This post follows a nanobody, a single-domain antibody fragment, as it was changed step by step against a RelE/ParE family toxin from a Longimicrobium species. Such toxins belong to bacterial toxin-antitoxin systems, in which a partner antitoxin normally keeps the toxin in check.

Target sequence: MDDSVKVLTSPWYMLELRALPRDHQDQIQRKLIAFAAKGWSAAMADQTVKHLQDGIYELRVLAHGPAFRLLFFVVPGRRPRLIVVTTCAAKSLTLKRRLLDAEIRRAKGRRTAWMENDKKDEEGTDER

Starting nanobody sequence: EVQLVESGGGLVQAGGSLRLSCVASGIFFYLYRMAWYRQPPGNERDWVATIKDEKTRYADSVKGRFTVSRDNAKNTLYLQMNSLEPEDTATYYCWDRWRDIWGQGTLVTVSS

Predicted structure:
């Protein structure tokens, strides 16, 4: 059963992660590792991850106190499934739709940037 | 914090083989888009090979002699260099294209 997930972290995610206290960084990384080990079908079924909008997904991380949201997208046509983690954000204790919408727009923009970068590599522009 | 560290360089006779390693530190590091470059003494860095996901590409000067590969379980990129020539003498660098991170380099000297 090929339910495995390959995880690619983005530079944007890494900068956002590094801005958090070490304990939170560790908790977030452990949840991402656990997601990859659990696999796609199980993670969707138990709501570890959920689809938000237009191919943007959320991995929820509940720490002791604060909560975090990792946003990611699925790269089409890859087996095993490849995801790209674009965003790491603290969840508001009071959910604000406008804040979530802004995070989703940012993730979509980062997806576009990844796709454009990936296209250049396929065209053989890595030389220098 | 992500760092790349090359190793495996050294002195080798022409016709010989050498395997370079590039170890990436960091959690959840899938080596998606990586490259090897080399800098001959007194010259600029030249592209050697690229691996993106499962696809590889090589500079004409190394095709058939060099093989780039990856072990994501170990966060390690490899460059297998066979049939080495004195013109292959250089400092070899690995590059994470996606994150724009370079390693420190490892020196390869090929004697005739």
């Amino acid at each position: 059963m090929d339910d495995s997930v390959k995880v690619l972290t983005s530079p944007w995610y890494m900068l956002e992660l590094r801005a958090l206290p070490r304990d939170h960084q560790d908790q977030i990384q452990r949840k991402l590792i656990a997601f990859a080990a659990k696999g796609w079908s199980a993670a969707m079924a138990d709501q570890t991850v959920k689809h938000l909008q237009d191919g943007i997904y959320e991995l929820r991380v509940l720490a002791h106190g604060p909560a975090f949201r990792l946003l990611f997208f699925v790269v089409p046509g890859r087996r095993p499934r490849l995801i790209v983690v674009t965003t790491c954000a603290a969840k508001s204790l009071t959910l604000k739709r406008r804040l979530l919408d802004a995070e989703i727009r940012r993730a979509k923009g980062r997806r576009t940037a990844w796709m454009e970068n990936d296209k250049k590599d396929e065209e053989g522009t890595d030389e220098r | 914090e992500v760092q790349l560290v090359e190793s495996g360089g050294g002195l080798v006779q022409a016709g010989g083989s050498l395997r370079l390693s590039c170890v990436a530190s960091g959690i959840f590091f899938y080596l998606y888009r990586m490259a090897w470059y080399r800098q001959p003494p007194g010259n600029e860095r030249d592209w050697v090979a690229t691996i993106k996901d499962e696809k590889t590409r090589y500079a004409d000067s190394v095709k058939g002699r060099f093989t780039v590969s990856r072990d994501n379980a170990k966060n390690t990129l490899y460059l297998q260099m066979n049939s080495l020539e004195p013109e292959d003498t250089a400092t070899y660098y690995c590059w994470d294209r996606w994150r724009d991170i370079w390693g420190q380099g490892t020196l390869v000297t090929v004697s005739s």

Residues are numbered straight along each chain, not by an antibody numbering scheme. CDR1, CDR2 and CDR3 are the nanobody's three binding loops.

The site on the toxin has three neighboring characters. One is greasy and aromatic, with Leu8, Pro11, Trp12, Met14, Leu82 and Trp114. One is basic, with Lys6 and Arg78. The third is the chain's C-terminal stretch, rich in acids: Asp118, Asp121, Glu122, Asp126 and Glu127, with Arg128 at the very end.

Every structure and every verdict here is a prediction model's reading of the interface; nothing was tested in a lab. Each step changes the best design so far, called the baseline.

### Step 1: Lys52Thr

The mutation Lys52Thr, in CDR2, left predicted affinity about where it was, so the starting design remained the baseline. Lys52 had formed a salt bridge with the target's Asp118 and a hydrogen bond to its backbone. Thr52 is shorter and uncharged, and it kept only a faint contact with Glu122. Elsewhere, the binder's Thr50 gained a hydrogen bond to Glu127 and its Ile27 reached Leu17, which may have made up for the lost charge pair.

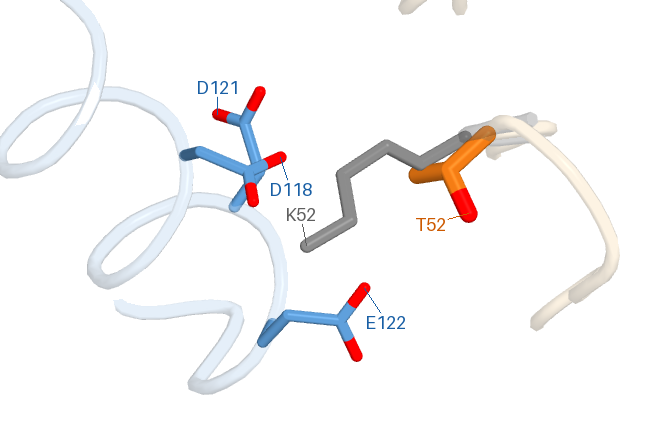
Lys52Thr in close-up, with the old side chain in gray, the new one in orange and target residues Asp118, Asp121 and Glu122 in blue. Only one of the repeated predictions is pictured each time, with dashes for its possible hydrogen bonds; the text goes by what most predictions agree on, which may be fewer bonds.

### Step 2: Tyr32Arg

The mutation Tyr32Arg, in CDR1, was predicted to diminish binding severely, and the baseline stood. Tyr32 had nestled among the target's Leu8, Leu82 and Trp114 while hydrogen bonding to Arg78 and Asp118. With Arg32, the model could no longer place the binder with confidence. A likely reason is that arginine brings a positive charge close to the target's own Arg78 and gives up the aromatic ring.

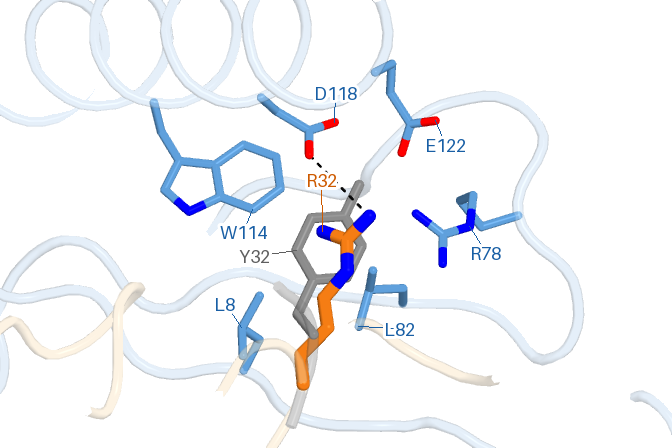
Tyr32Arg in close-up, with target residues Leu8, Arg78, Leu82, Trp114, Asp118 and Glu122.

### Step 3: Arg33Lys

The mutation Arg33Lys, next door in CDR1, made no real difference to predicted binding, and the baseline was unchanged. Arg33 had hydrogen bonded to the target's Asn117, through both side chain and backbone. Lys33 kept a hydrogen bond to Asn117 and added a salt bridge with Asp121. Both residues are positively charged, which probably explains why the swap was tolerated beside so many acids.

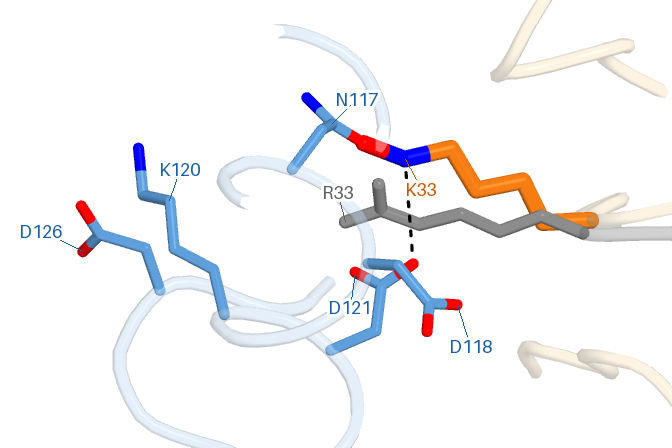
Arg33Lys in close-up, with target residues Asn117, Asp118, Lys120, Asp121 and Asp126.

### Step 4: Phe28Pro + Lys52Thr

The pair Phe28Pro + Lys52Thr was predicted to diminish binding, so it was set aside. Phe28, in CDR1, had no steady contact in the baseline, and Pro28 actually touched the target's Ile33. Thr52 again lost the link to Asp118, and the binder's Val2 let go of Met14. Since Lys52Thr alone had changed little, suspicion falls on Pro28 or on the combination, perhaps because proline stiffens the loop.

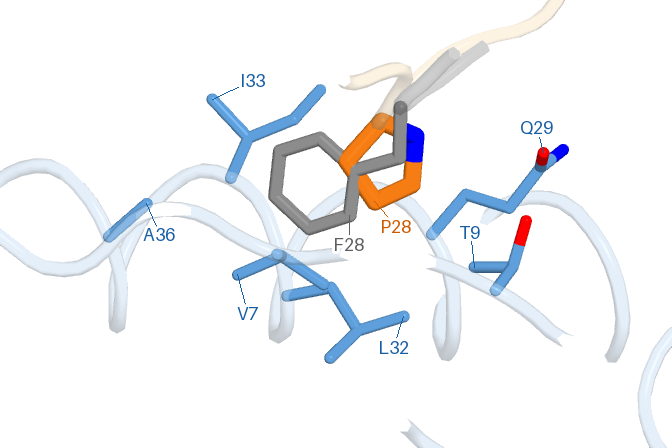
Phe28Pro in close-up, with target residues Val7, Thr9, Gln29, Leu32, Ile33 and Ala36.

### Step 5: Tyr32Phe + Arg33Val

With Tyr32Phe + Arg33Val, predicted affinity was far lower, and the baseline held. Phe32 keeps the ring but loses the hydroxyl that could hydrogen bond to Arg78 and Asp118. Val33 has neither the charge nor the hydrogen bonding that Arg33 offered to Asn117. The model found no trustworthy placement for this variant, and the pair cannot show which loss mattered more.

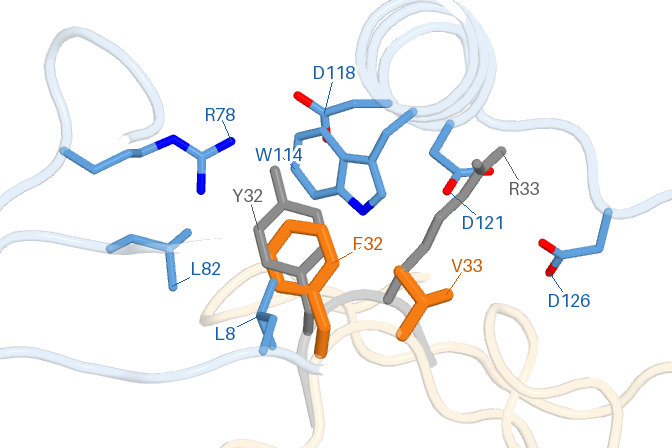
Tyr32Phe and Arg33Val in close-up, with target residues Leu8, Arg78, Leu82, Trp114, Asp118, Asp121 and Asp126.

### Step 6: Arg97Phe

The mutation Arg97Phe, in CDR3, was predicted to boost binding, and it became the new baseline. Arg97 had made no steady contact with the target. Phe97 made only light ones, with Asn117, Lys120, Asp121 and Glu122. Nearby, the binder's Trp98 picked up Val84 but dropped Asn117, and Val2 lost Met14. These modest exchanges do not really account for the gain.

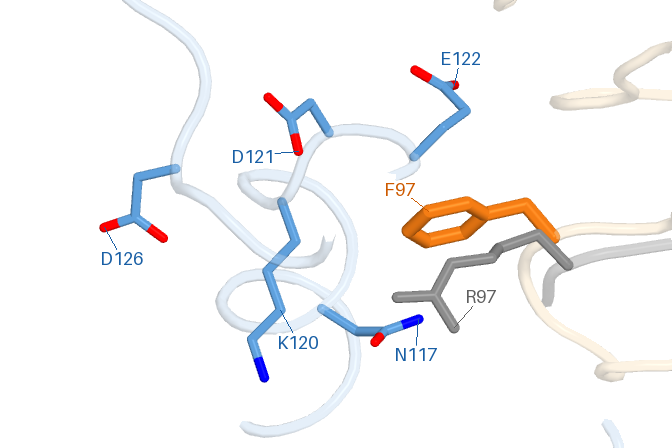
Arg97Phe in close-up, with target residues Asn117, Lys120, Asp121, Glu122 and Asp126.

### Step 7: Arg33Ser

On the Phe97 baseline, the mutation Arg33Ser was predicted to diminish binding drastically, and it was dropped. Arg33 now formed salt bridges with the target's Asp118 and Glu127, plus hydrogen bonds to the backbone of Asp118 and Lys120. Ser33 managed a single hydrogen bond to Asp121. The whole pose shifted, and Trp98 lost Leu8, Ser10 and Trp12. Serine is probably too short, and lacks the charge, to hold this acidic stretch.

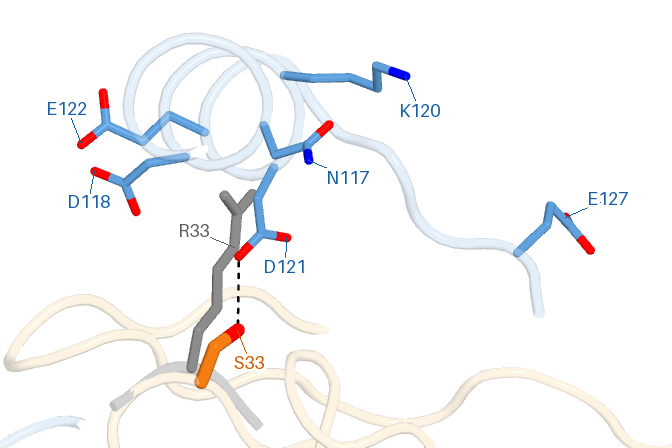
Arg33Ser in close-up, with target residues Asn117, Asp118, Lys120, Asp121, Glu122 and Glu127.

### Step 8: Arg99Phe

The mutation Arg99Phe, also in CDR3, raised predicted affinity again and was carried forward as the new baseline. Arg99 had hydrogen bonded to the target's Thr9, side chain and backbone. Phe99 gave that up and settled against Ser10, Pro11 and Met14, while Trp98 regained its hydrogen bond to the backbone of Thr9 and its contact with Asn117. A greasy ring plausibly suits the proline and methionine here better than a charged chain does.

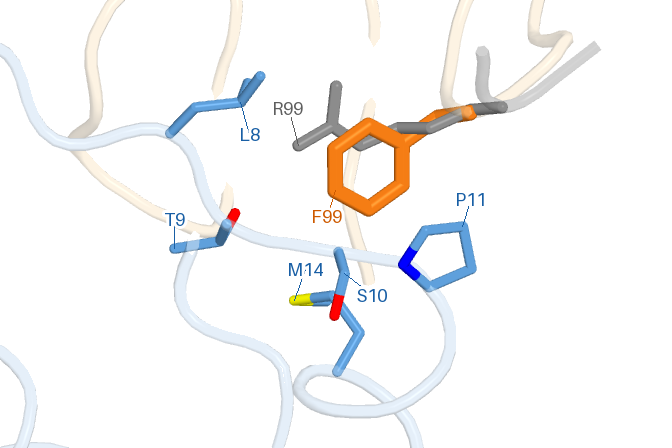
Arg99Phe in close-up, with target residues Leu8, Thr9, Ser10, Pro11 and Met14.

### Step 9: Phe28Asp + Tyr32Pro

The pair Phe28Asp + Tyr32Pro was predicted to weaken binding greatly, leaving the baseline in place. Phe28 had by now been resting on the target's Ile33. Asp28 instead formed a salt bridge with Arg18, and Pro32 touched only Pro11, far less than Tyr32 had gathered. The binder adopted a different pose, so the new salt bridge evidently did not rescue the original arrangement. The two effects cannot be separated.

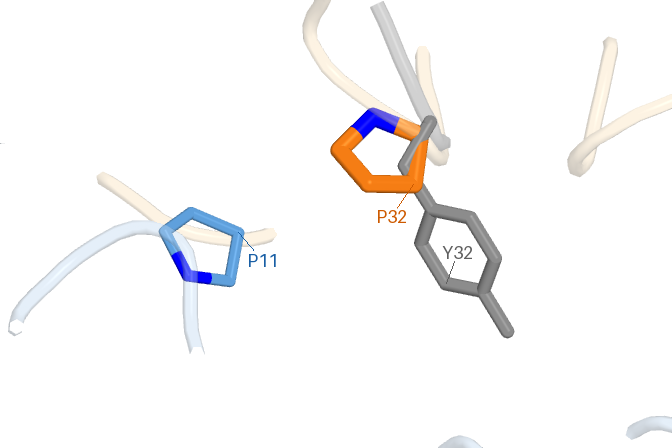
Tyr32Pro in close-up, with the old binder laid onto the new pose and target residue Pro11.

### Step 10: Tyr32Ser

The mutation Tyr32Ser alone cut predicted affinity sharply, and the baseline did not move. Serine retains a hydroxyl but has no ring to fill the space between the target's Leu8, Leu82 and Trp114. The model lost its confident placement of the binder, which suggests that a hydroxyl without aromatic bulk is not enough at this position.

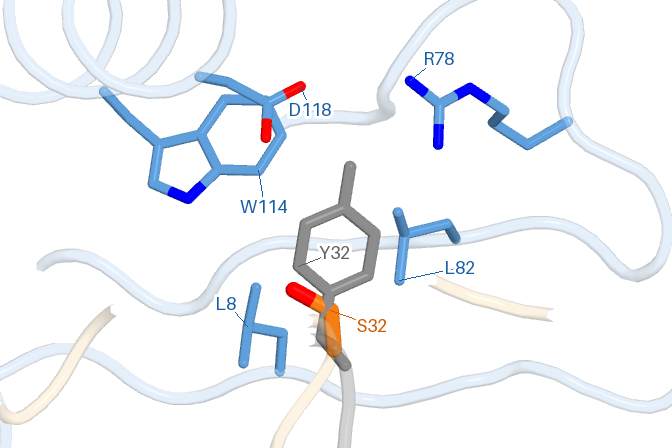
Tyr32Ser in close-up, laid onto the earlier design's pose, with target residues Leu8, Arg78, Leu82, Trp114 and Asp118.

### Step 11: Tyr32Glu

The mutation Tyr32Glu was also predicted to be far worse for binding, and the baseline stayed. Glutamate might in principle pair with the target's Arg78, yet the model gave no reliable pose. It would put a negative charge near Asp118 and among greasy residues, a poor match for what Tyr32 had been touching.

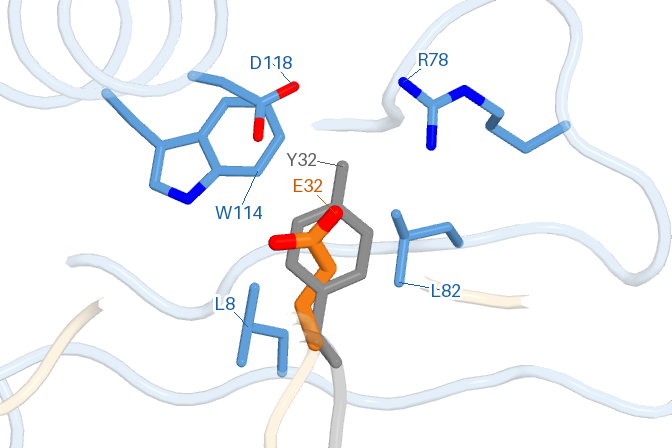
Tyr32Glu in close-up, laid onto the earlier design's pose, with target residues Leu8, Arg78, Leu82, Trp114 and Asp118.

### Step 12: Glu54Gln

The mutation Glu54Gln, in CDR2, left predicted binding essentially level, so the baseline was kept. Glu54 had formed a salt bridge with the target's Lys6. Gln54, similar in size but uncharged, hydrogen bonded to the backbone of Arg79 instead. One polar contact apparently stood in for the other.

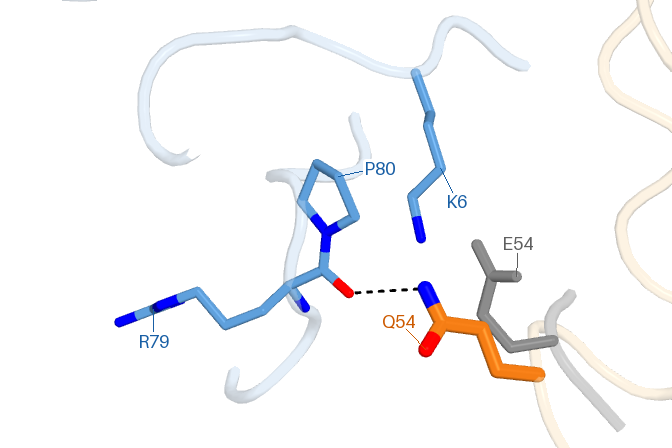
Glu54Gln in close-up, with target residues Lys6, Arg79 and Pro80.

### Step 13: Tyr30Asn + Trp98Pro

The pair Tyr30Asn + Trp98Pro was predicted to diminish binding by a wide margin, and it went no further. Tyr30, in CDR1, had lain against Lys6 and Leu82 and shared a backbone hydrogen bond with Val7; Asn30 kept only Lys6. Trp98 had covered Ser10, Pro11, Trp12, Trp114 and Asn117 and hydrogen bonded to the backbone of Thr9; Pro98 kept just Pro11 and Trp114. The pose shifted. Losing two aromatic side chains at once is a plausible cause, though their shares are unknown.

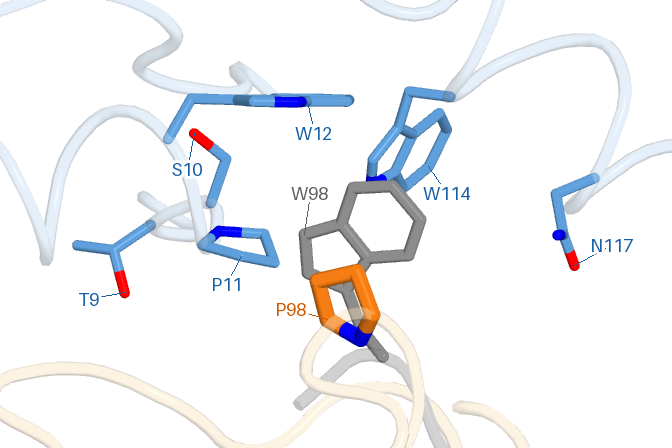
Trp98Pro in close-up, with target residues Thr9, Ser10, Pro11, Trp12, Trp114 and Asn117.

### Step 14: Phe29Leu + Tyr32Gln

With Phe29Leu + Tyr32Gln, predicted affinity fell steeply, and the baseline survived. Phe29 had touched the target's Thr9, a small contact beside the broad one made by Tyr32. No dependable pose emerged. Gln32 is polar but has no ring, so it may fail much as Ser32 did; what Leu29 contributed remains open.

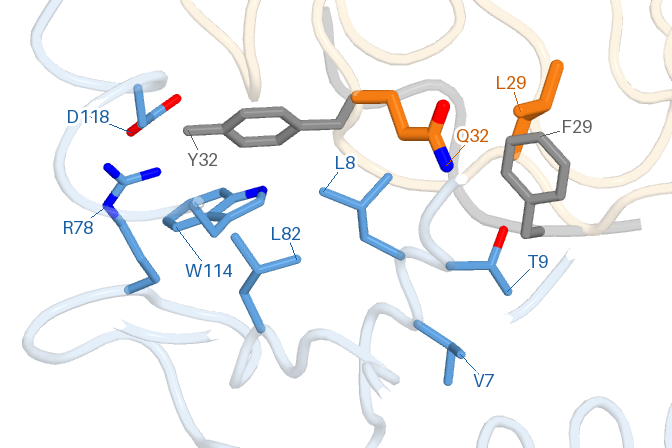
Phe29Leu and Tyr32Gln in close-up, laid onto the earlier design's pose, with target residues Val7, Leu8, Thr9, Arg78, Leu82, Trp114 and Asp118.

### Step 15: Arg33Lys

The mutation Arg33Lys, tried again on the improved baseline, was this time predicted to diminish binding, so Arg33 stayed. Arg33 had bridged Asp118 and Glu122; Lys33 formed one salt bridge, with Asp121. Trp98 also lost its hydrogen bond to the backbone of Thr9. Lysine keeps the charge, but arginine's broader charged group may serve better where several acids crowd together.

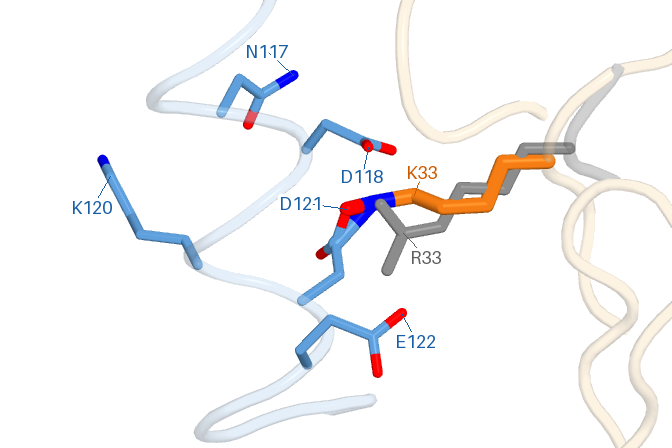
Arg33Lys in close-up on the later baseline, with target residues Asn117, Asp118, Lys120, Asp121 and Glu122.

### Step 16: Phe28Ser + Arg57Phe

The pair Phe28Ser + Arg57Phe was predicted to be much worse for binding, and the baseline was retained. Phe28 had rested on Ile33, while Arg57, at the end of CDR2, had only grazed Glu122. The variant had no clear pose. Ser28 removes greasy bulk and Phe57 removes a positive charge near acids, but nothing here says which did the harm.

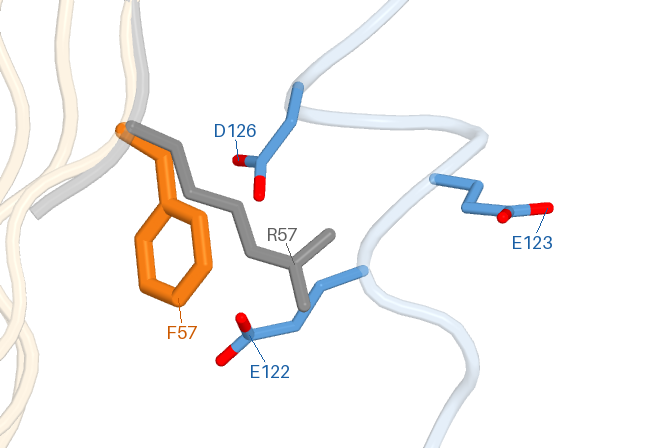
Arg57Phe in close-up, laid onto the earlier design's pose, with target residues Glu122, Glu123 and Asp126.

### Step 17: Arg33Glu

The mutation Arg33Glu sent predicted affinity far down, and the baseline remained. Arg33 had held salt bridges with the target's Asp118 and Glu122. Glu33 reverses the charge, so repulsion from those same acids is the likely reason that the model found no convincing pose.

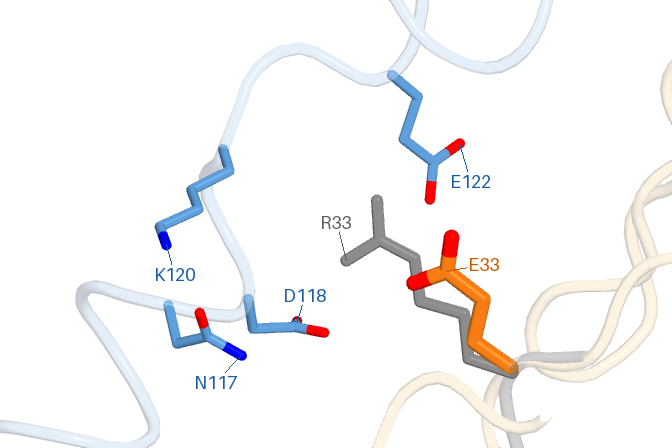
Arg33Glu in close-up, laid onto the earlier design's pose, with target residues Asn117, Asp118, Lys120 and Glu122.

### Step 18: Phe29Thr + Arg57Asn

The pair Phe29Thr + Arg57Asn was predicted to boost binding, and it became the baseline. Thr29 still touched the target's Thr9 and added hydrogen bonds to its side chain and backbone. Asn57 made no steady contact, where Arg57 had made only a weak one. Phe28 also reached Leu32 and Ala36. The new polar contacts at Thr9 may explain the gain, but the mutations were never tried apart.

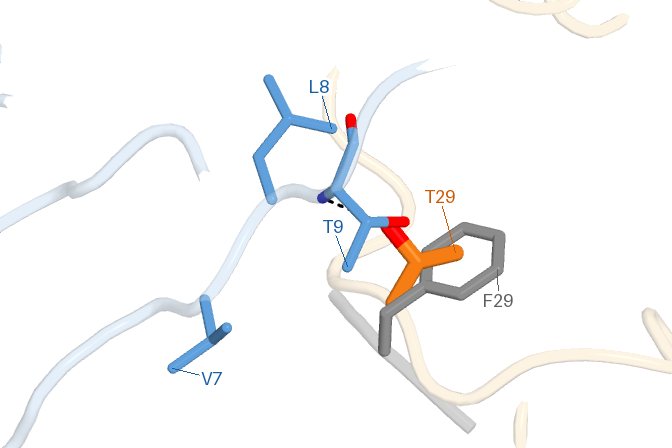
Phe29Thr in close-up, with target residues Val7, Leu8 and Thr9.

### The final design

The last baseline is the best design overall. It carries Phe29Thr, Arg57Asn, Arg97Phe and Arg99Phe, and its predicted affinity is far higher than the starting design's.

Final nanobody sequence: EVQLVESGGGLVQAGGSLRLSCVASGIFTYLYRMAWYRQPPGNERDWVATIKDEKTNYADSVKGRFTVSRDNAKNTLYLQMNSLEPEDTATYYCWDFWFDIWGQGTLVTVSS

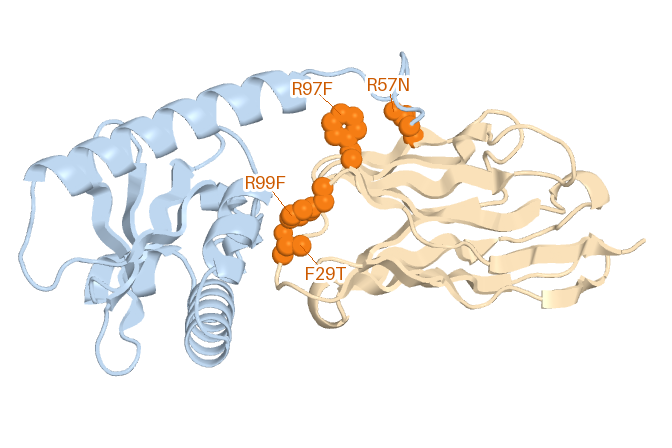
The whole final complex, with the target in pale blue, the binder in pale orange and the side chains that differ from the start as orange spheres.

### What this target wants from a binder

The predictions favor an aromatic anchor with a hydroxyl at position 32. Tyr32 fills the space by Leu8, Leu82 and Trp114 and hydrogen bonds to Arg78 and Asp118. Arg, Ser and Glu each failed there alone; Phe, Pro and Gln failed only in pairs, so their verdicts are less certain.

Position 33 calls for a positive charge facing the acidic C-terminal stretch, preferably arginine. Lysine was neutral at first and worse later, while serine and glutamate were far worse.

In CDR3, the predictions favor aromatic side chains: Phe97 and Phe99 each helped alone. Trp98 makes the broadest contact of the loop, though its one replacement came alongside the loss of Tyr30, so both are best kept.

In CDR1, a greasy residue at 28 looks sensible, since Pro, Asp and Ser all appeared in losing pairs. Threonine at 29 looks promising beside Thr9, with its credit shared with Asn57. Positions 52 and 54 seem more forgiving, as single changes there cost little.

Above all, avoid negative charge at 32 or 33, and avoid small side chains where Tyr32 and Arg33 do their work.